Client: The target is the HRDC domain of Drosophila melanogaster exosome complex component 10 homolog: DNRQLYALRGIFEWRDATARSEDESYGYVLPNHMMLQIAESLPREMQGILACCNPIPPLVRQQLHTLHQIVLKARDQPLVK

The starting design is a 93-residue minibinder: SKAEKRLSEALTEFFEYALRSAKEFAKENGLSEKERKSIFREFLMLFLDGMEVPGDSFFDALRKSPKAKNFFKKYEKEIKKLYRKVAKAKWGR

Structure prediction before any mutation:
Amino acid sequence: DNRQLYALRGIFEWRDATARSEDESYGYVLPNHMMLQIAESLPREMQGILACCNPIPPLVRQQLHTLHQIVLKARDQPLVK
Amino acid sequence: SKAEKRLSEALTEFFEYALRSAKEFAKENGLSEKERKSIFREFLMLFLDGMEVPGDSFFDALRKSPKAKNFFKKYEKEIKKLYRKVAKAKWGR
Repeated sequence: DNRQLYALRGIFEWRDATARSEDESYGYVLPNHMMLQIAESLPREMQGILACCNPIPPLVRQQLHTLHQIVLKARDQPLVK
Repeated sequence: SKAEKRLSEALTEFFEYALRSAKEFAKENGLSEKERKSIFREFLMLFLDGMEVPGDSFFDALRKSPKAKNFFKKYEKEIKKLYRKVAKAKWGR
């Protein structure tokens, strides 16, 4: 649904910006399969994000609040059929 | 920034087209919702893999994918156009 894609876009943009600012690879910041799982699940709580990340990437742990806000914003999007 | 805005807009266009096209493809081919979601998930994973490097590796991966190749073949022209817009926004080429 559109909320899942909204989340995917936001997390992708966060990872891109973080990789640039930290001079790290995309896979180090957040592997692709974890990103897709987070967007698909749309977890309501930070624990849900952690459940998608095993092992949790250090930058995800460091910015967990930011990722949580991205997911919550996506959950608030109007559903489009 | 302008670069971040351009990337955001390009991603939005790409994702919206891809989702709409996947729904049309499934309807036209009598696919179940599970099959449609499986194809689209494969498409998105290949997209994410392709975004790790500049170039056309995404298209090559789609052509080889048993799940996604027919979907890509039908919508190839516009998918390529929108993906290249995303790539230009990301890598500036």

Where do they meet?

Consultant: Binder helix 1 lies against target L5, L8, R9, F12 and E13. Helix 2 shares the hydrophobic part of that patch and extends to target N32, H33, M35, L36 and E40, while helix 4 reaches target F12, D16 and Y26. All structures and binding effects here are computed, not measured.

Client: Would F15R/M51Y help or hurt the interaction with the target?

Consultant: Hurt, and badly, the prediction says. In the starting design, binder F15 on helix 1 rests against target L5, L8 and R9, and binder M51 on helix 2 meets target F12. The variant cannot be placed reliably, so its contacts are unknown. Putting a positive charge among leucines and beside another arginine is plausibly costly, but the tyrosine may share the blame. The start remains the running best.

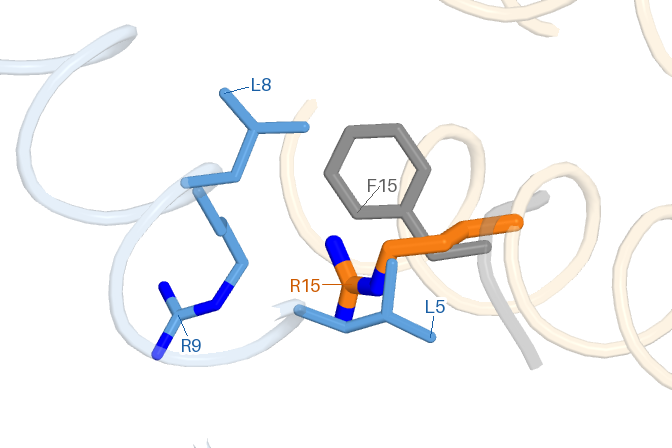
F15R is shown with the old side chain in gray, the new one in orange, and target L5, L8 and R9 in blue. Each close-up shows one of several predicted models, with close polar atoms joined by dashes; the text follows the consensus of the predictions, so the two can differ.

Client: Does the F40M/V86A variant hold on more tightly?

Consultant: Seemingly not; its predicted grip stays similar. Binder F40 on helix 2 touches target L5, whereas methionine finds no lasting partner. Position 86 on helix 4 has none with either residue. Binder T12 also loses its hydrogen bond to target R9, so these contacts may be dispensable, or their loss offset. Neither change is kept.

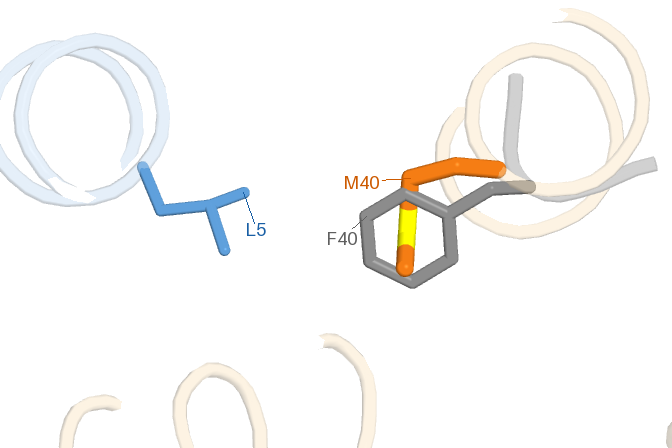
F40M is shown beside target L5.

Client: Is L19R/K90L tolerated without loss of affinity?

Consultant: Yes, and predicted affinity even improves. On helix 1, R19 retains the leucine's contact with target L5 and adds hydrogen bonds to the backbone of target V80 and K81. Arginine suits this double role, having a nonpolar stem and a polar tip. On helix 4, L90 gives up the lysine's salt bridge to target D16 and its contacts with target Y26. It packs against target F12 and D16, and its backbone hydrogen-bonds to target R20. Either change could supply the gain, and both enter the running best.

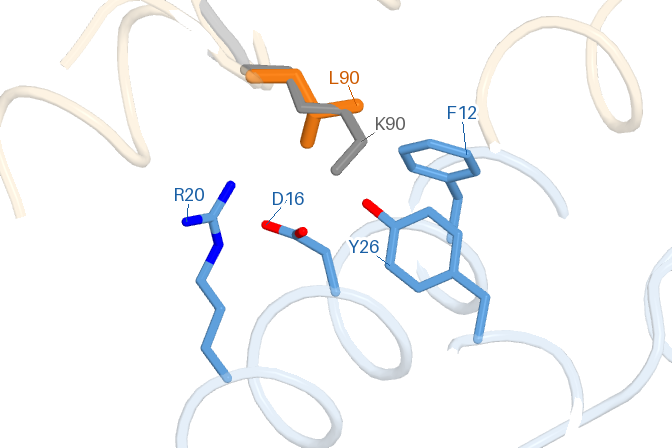
K90L is shown with target F12, D16, R20 and Y26.

Client: Is binding enhanced by R19L/F40M?

Consultant: No, predicted binding is diminished. Binder L19 touches target N2 and L5, but cannot make arginine's hydrogen bonds to the target's tail at V80 and K81. Binder M40 again lets go of target L5. Since the earlier variant containing F40M was neutral, losing the arginine is the likelier cause. The running best stands.

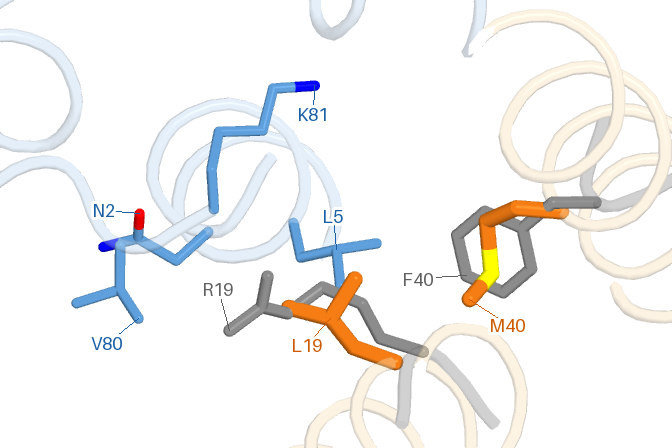
R19L/F40M is shown with target N2, L5, V80 and K81.

Client: Could you say whether T12Y/M51W is favourable for binding?

Consultant: It is computed to be slightly unfavourable. On helix 1, Y12 leans on target R9 where threonine made a hydrogen bond. Binder W51 keeps the methionine's contact with target F12 and also reaches target Y26, while binder R19 loses its bond to target V80. The added aromatic surface may not quite repay the lost polar contacts, and the pair is dropped.

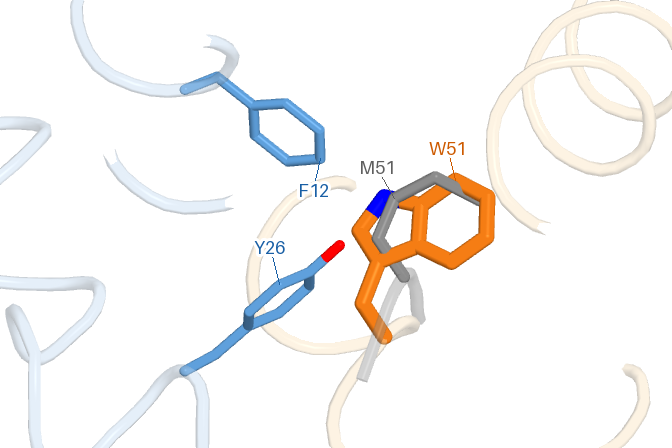
M51W is shown with target F12 and Y26.

Client: Might L11K/E52N be expected to bind more poorly?

Consultant: Yes, far poorer binding is expected. Binder L11 on helix 1 nestles against target R9, F12 and E13, and binder E52 on helix 2 hydrogen-bonds to target N32. No trustworthy arrangement emerges for the variant. Lysine may pay heavily for shedding water beside an aromatic ring and an arginine, though its effect cannot be separated from that of E52N. Both are discarded.

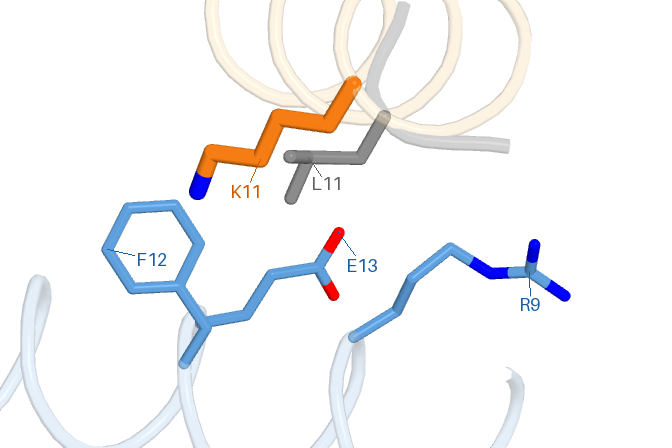
L11K is shown with target R9, F12 and E13.

Client: Would L7K/S8N help or hurt?

Consultant: Hurt, by the prediction. Both sit on helix 1. Binder L7 only grazes target E13 and D16; lysine forms a salt bridge with that aspartate but also approaches the target's positive R20. Binder S8 hydrogen-bonds to target R9 and E13, whereas asparagine bonds to the glutamate and merely rests against the arginine. Binder F15 loses target L5, and binder L90 loses target D16. Repulsion and disturbed packing may outweigh the new bridge, and the running best is unchanged.

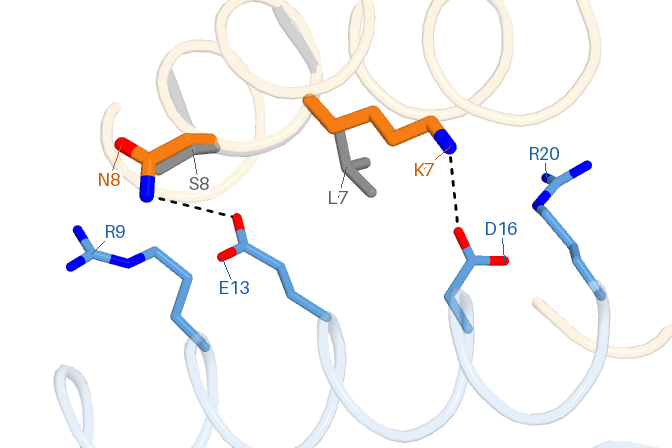
L7K/S8N is shown with target R9, E13, D16 and R20.

Client: Does the binder hold on more tightly with R20I/V86A?

Consultant: Seemingly yes, as modelled. Neither binder position, 20 on helix 1 or 86 on helix 4, touches the target consistently before or after, and binder R19 even loses its bond to target V80. The contacts do not explain the gain. V86A appeared in a neutral variant, which hints at R20I without isolating it. Both are carried forward.

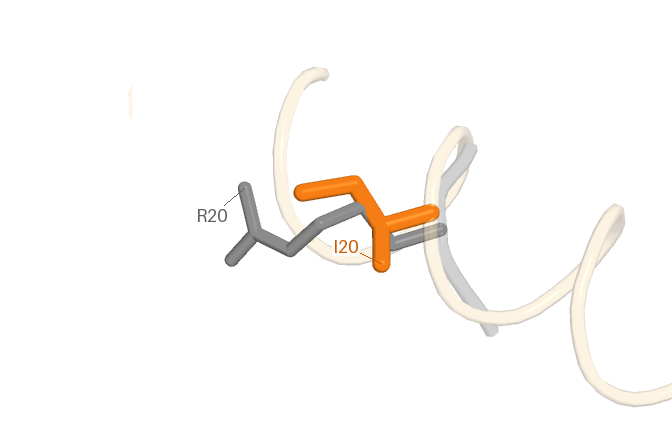
The binder's R20I is shown, with no target residue near enough to draw.

Client: Is F71Y/K73R tolerated without loss of affinity?

Consultant: Yes, with predicted affinity about unchanged. These conservative changes on helix 4 involve no stable target contact, old or new. Binder M45 loses its packing against target N32, H33 and L36, which suggests that this packing is not essential. The running best stays as it is.

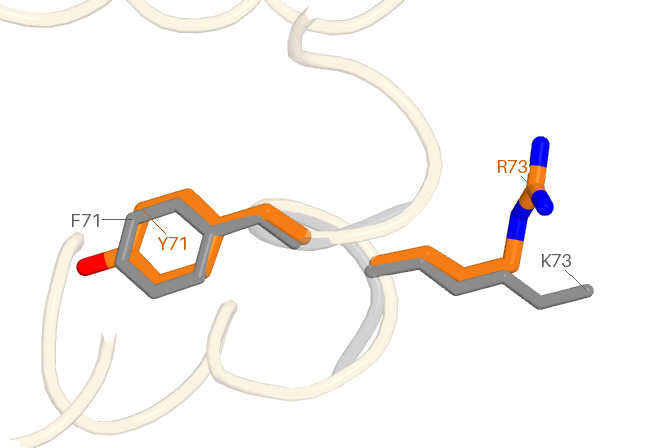
F71Y/K73R is shown, with no target residue close enough to appear.

Client: Is binding enhanced by E24K/A87N?

Consultant: Yes, enhanced in the prediction. Position 24 on helix 1 and position 87 on helix 4 have no persistent target partner in either form, but binder W91 now settles against target Y26. A small shift of helix 4 could account for that, although which change matters is unresolved. This variant becomes the running best.

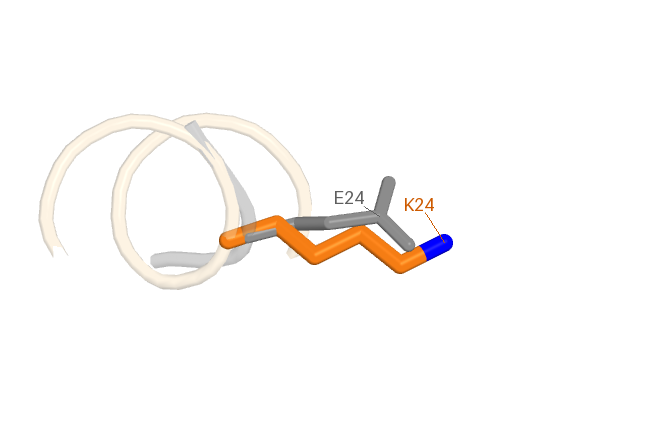
E24K is shown, with no target residue within drawing range.

Client: Is K23D/L44Y a favourable pair of changes?

Consultant: No, it is predicted to be unfavourable. Binder K23 on helix 1 donates a hydrogen bond to the backbone of target K81. Aspartate's side chain cannot do that and hardly reaches it, and binder R19 loses its bond there too. On helix 2, L44 spans target L5, L8 and L36, while tyrosine keeps only the first two. A looser hold on the tail and a poorer hydrophobic fit are both plausible causes. Neither change is adopted.

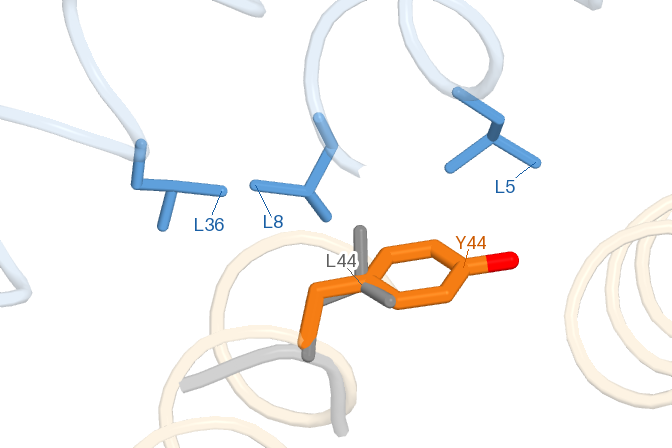
L44Y is shown with target L5, L8 and L36.

Client: Might S8E/M45Q be expected to bind more poorly?

Consultant: No; predicted binding is similar. Binder E8 trades the serine's hydrogen bonds for packing and a salt bridge to target R9, but sits near the target's negative E13. On helix 2, Q45 only brushes target N32, H33 and L36, where methionine packed. Gains and losses may cancel, and the running best is retained.

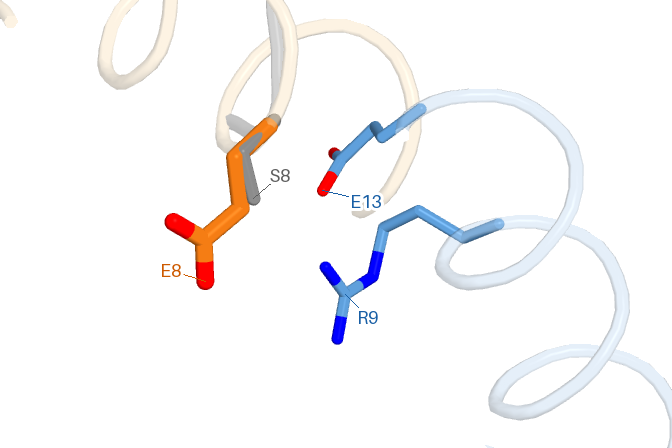
S8E is shown with target R9 and E13.

Client: Would M45Y/R93D help or hurt the interaction?

Consultant: It is expected to hurt. Binder Y45 keeps the methionine's contacts with target H33 and L36 but not N32, to which binder D49 also loses its hydrogen bond. At the binder's end, R93 forms a salt bridge with target D16 and lies against target R20 despite their like charges; aspartate engages neither. Binder R19 also releases target K81. Since weaker packing at position 45 was tolerated before, the lost polar contacts may matter more. The pair is set aside.

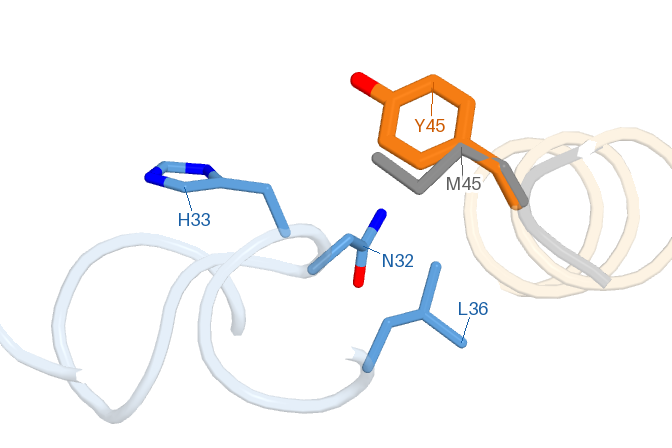
M45Y is shown with target N32, H33 and L36.

Client: Does R19L/L90H grip the target more tightly?

Consultant: Seemingly not; its modelled grip loosens greatly. Binder L19 touches target D1 and L5, but the hydrogen bonds from binder positions 19 and 23 to target K81 vanish. Binder H90 still meets target F12 and D16, exchanging the backbone bond to target R20 for a hydrogen bond to target Y26. Binder R93 also slips off that arginine. Weakening two regions together may explain the size of the drop. The running best stands.

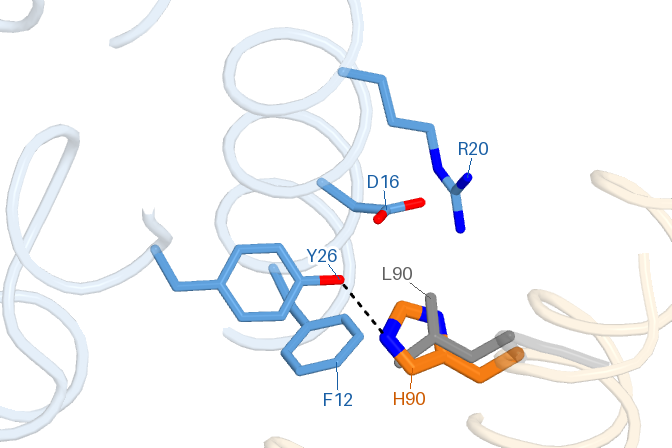
L90H is shown with target F12, D16, R20 and Y26.

Client: Is R19L/W91Y tolerated without loss of affinity?

Consultant: No, much of the predicted affinity is lost. Binder L19 keeps only target L5, giving up target N2 and K81, and binder K23 again loses its bond to the tail. On helix 4, the smaller Y91 scarcely reaches target Y26, where tryptophan packed. Every variant containing R19L fares worse, which implicates it, though W91Y may add to the damage. Neither is kept.

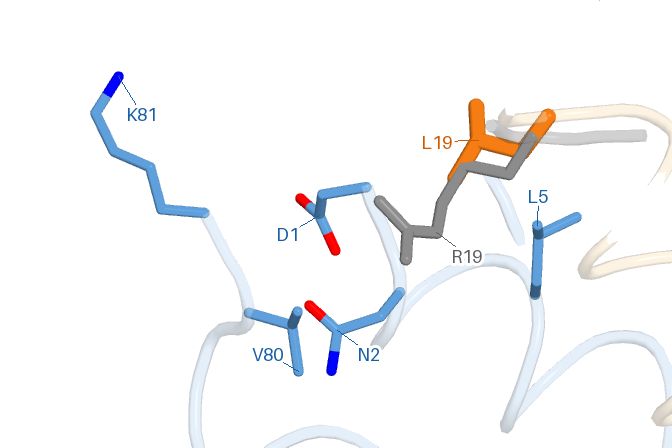
R19L is shown with target D1, N2, L5, V80 and K81.

Client: Is binding enhanced by Y17F/L90F?

Consultant: No, computed binding is diminished. Position 17 on helix 1 has no regular target contact with either ring. Binder F90 adds target Y26 to the leucine's packing partners, but loses the backbone bond to target R20, against which binder R93 also stops packing. Those losses may outweigh the added surface, though an indirect effect of Y17F is possible. The running best is unchanged.

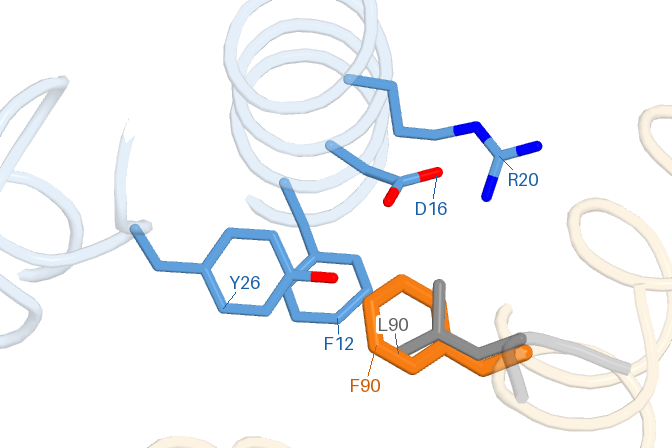
L90F is shown with target F12, D16, R20 and Y26.

Client: Could you say whether K23D/L90H favours binding?

Consultant: It is unfavourable in the prediction. Binder D23 only skims target K81, where lysine hydrogen-bonded. Binder H90 again bonds to target Y26 in place of target R20, and binder R93 loses its packing on that arginine. Both changes appeared in other weakened variants, so either may contribute, and neither is carried forward.

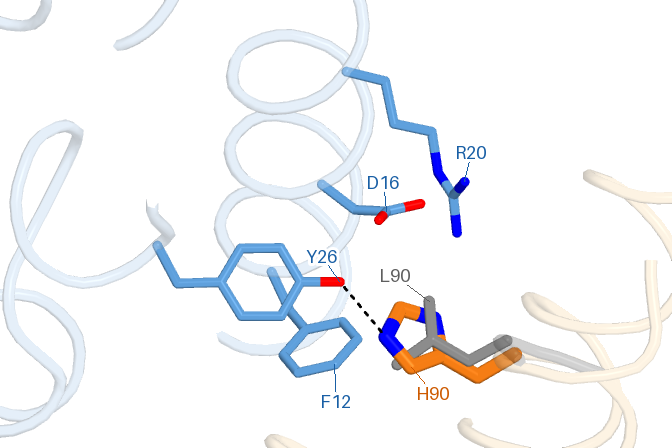
L90H is shown among target F12, D16, R20 and Y26.

Client: Which design is best overall?

Consultant: The one carrying L19R/R20I/E24K/V86A/A87N/K90L, which has a confidently modelled interface and is predicted to bind far better than the start: SKAEKRLSEALTEFFEYARISAKKFAKENGLSEKERKSIFREFLMLFLDGMEVPGDSFFDALRKSPKAKNFFKKYEKEIKKLYRKANKALWGR

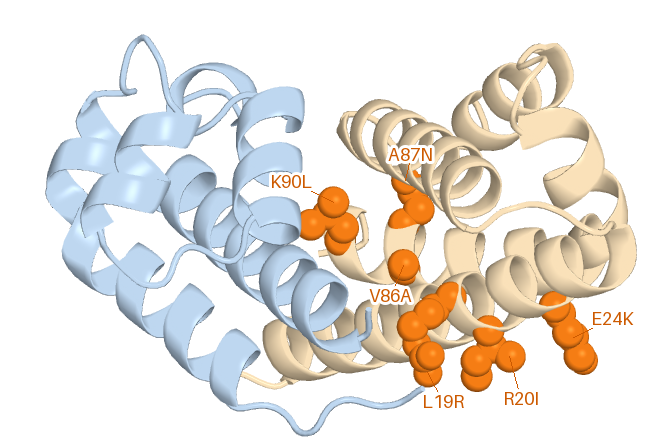
The final complex is shown with the target in pale blue, the binder in pale orange, and side chains that differ from the start as orange spheres.

Client: What does this target want from a binder?

Consultant: The predictions favour a hydrophobic centre, with binder L11, F15, L44, L48 and M51 covering target L5, L8, F12, M35 and L36. Around it, they favour long hydrogen-bond donors, binder R19 and K23, reaching the backbone of target K81. At the other edge, binder L90 and R93 engage target D16 and R20, while the large ring of binder W91 meets target Y26. Polar binder residues complete the rim: S8 and T12 at target R9, D49 and E52 at target N32, and R41 at target E40. Binder positions 40 and 45 seem less critical, and positions outside the interface can still matter.

Because the changes come in pairs, individual preferences remain inferences. Still, the predictions argue against positive charge at binder positions 11 and 15, leucine at 19, aspartate at 23 or 93, and rings in place of leucine at 44 or 90.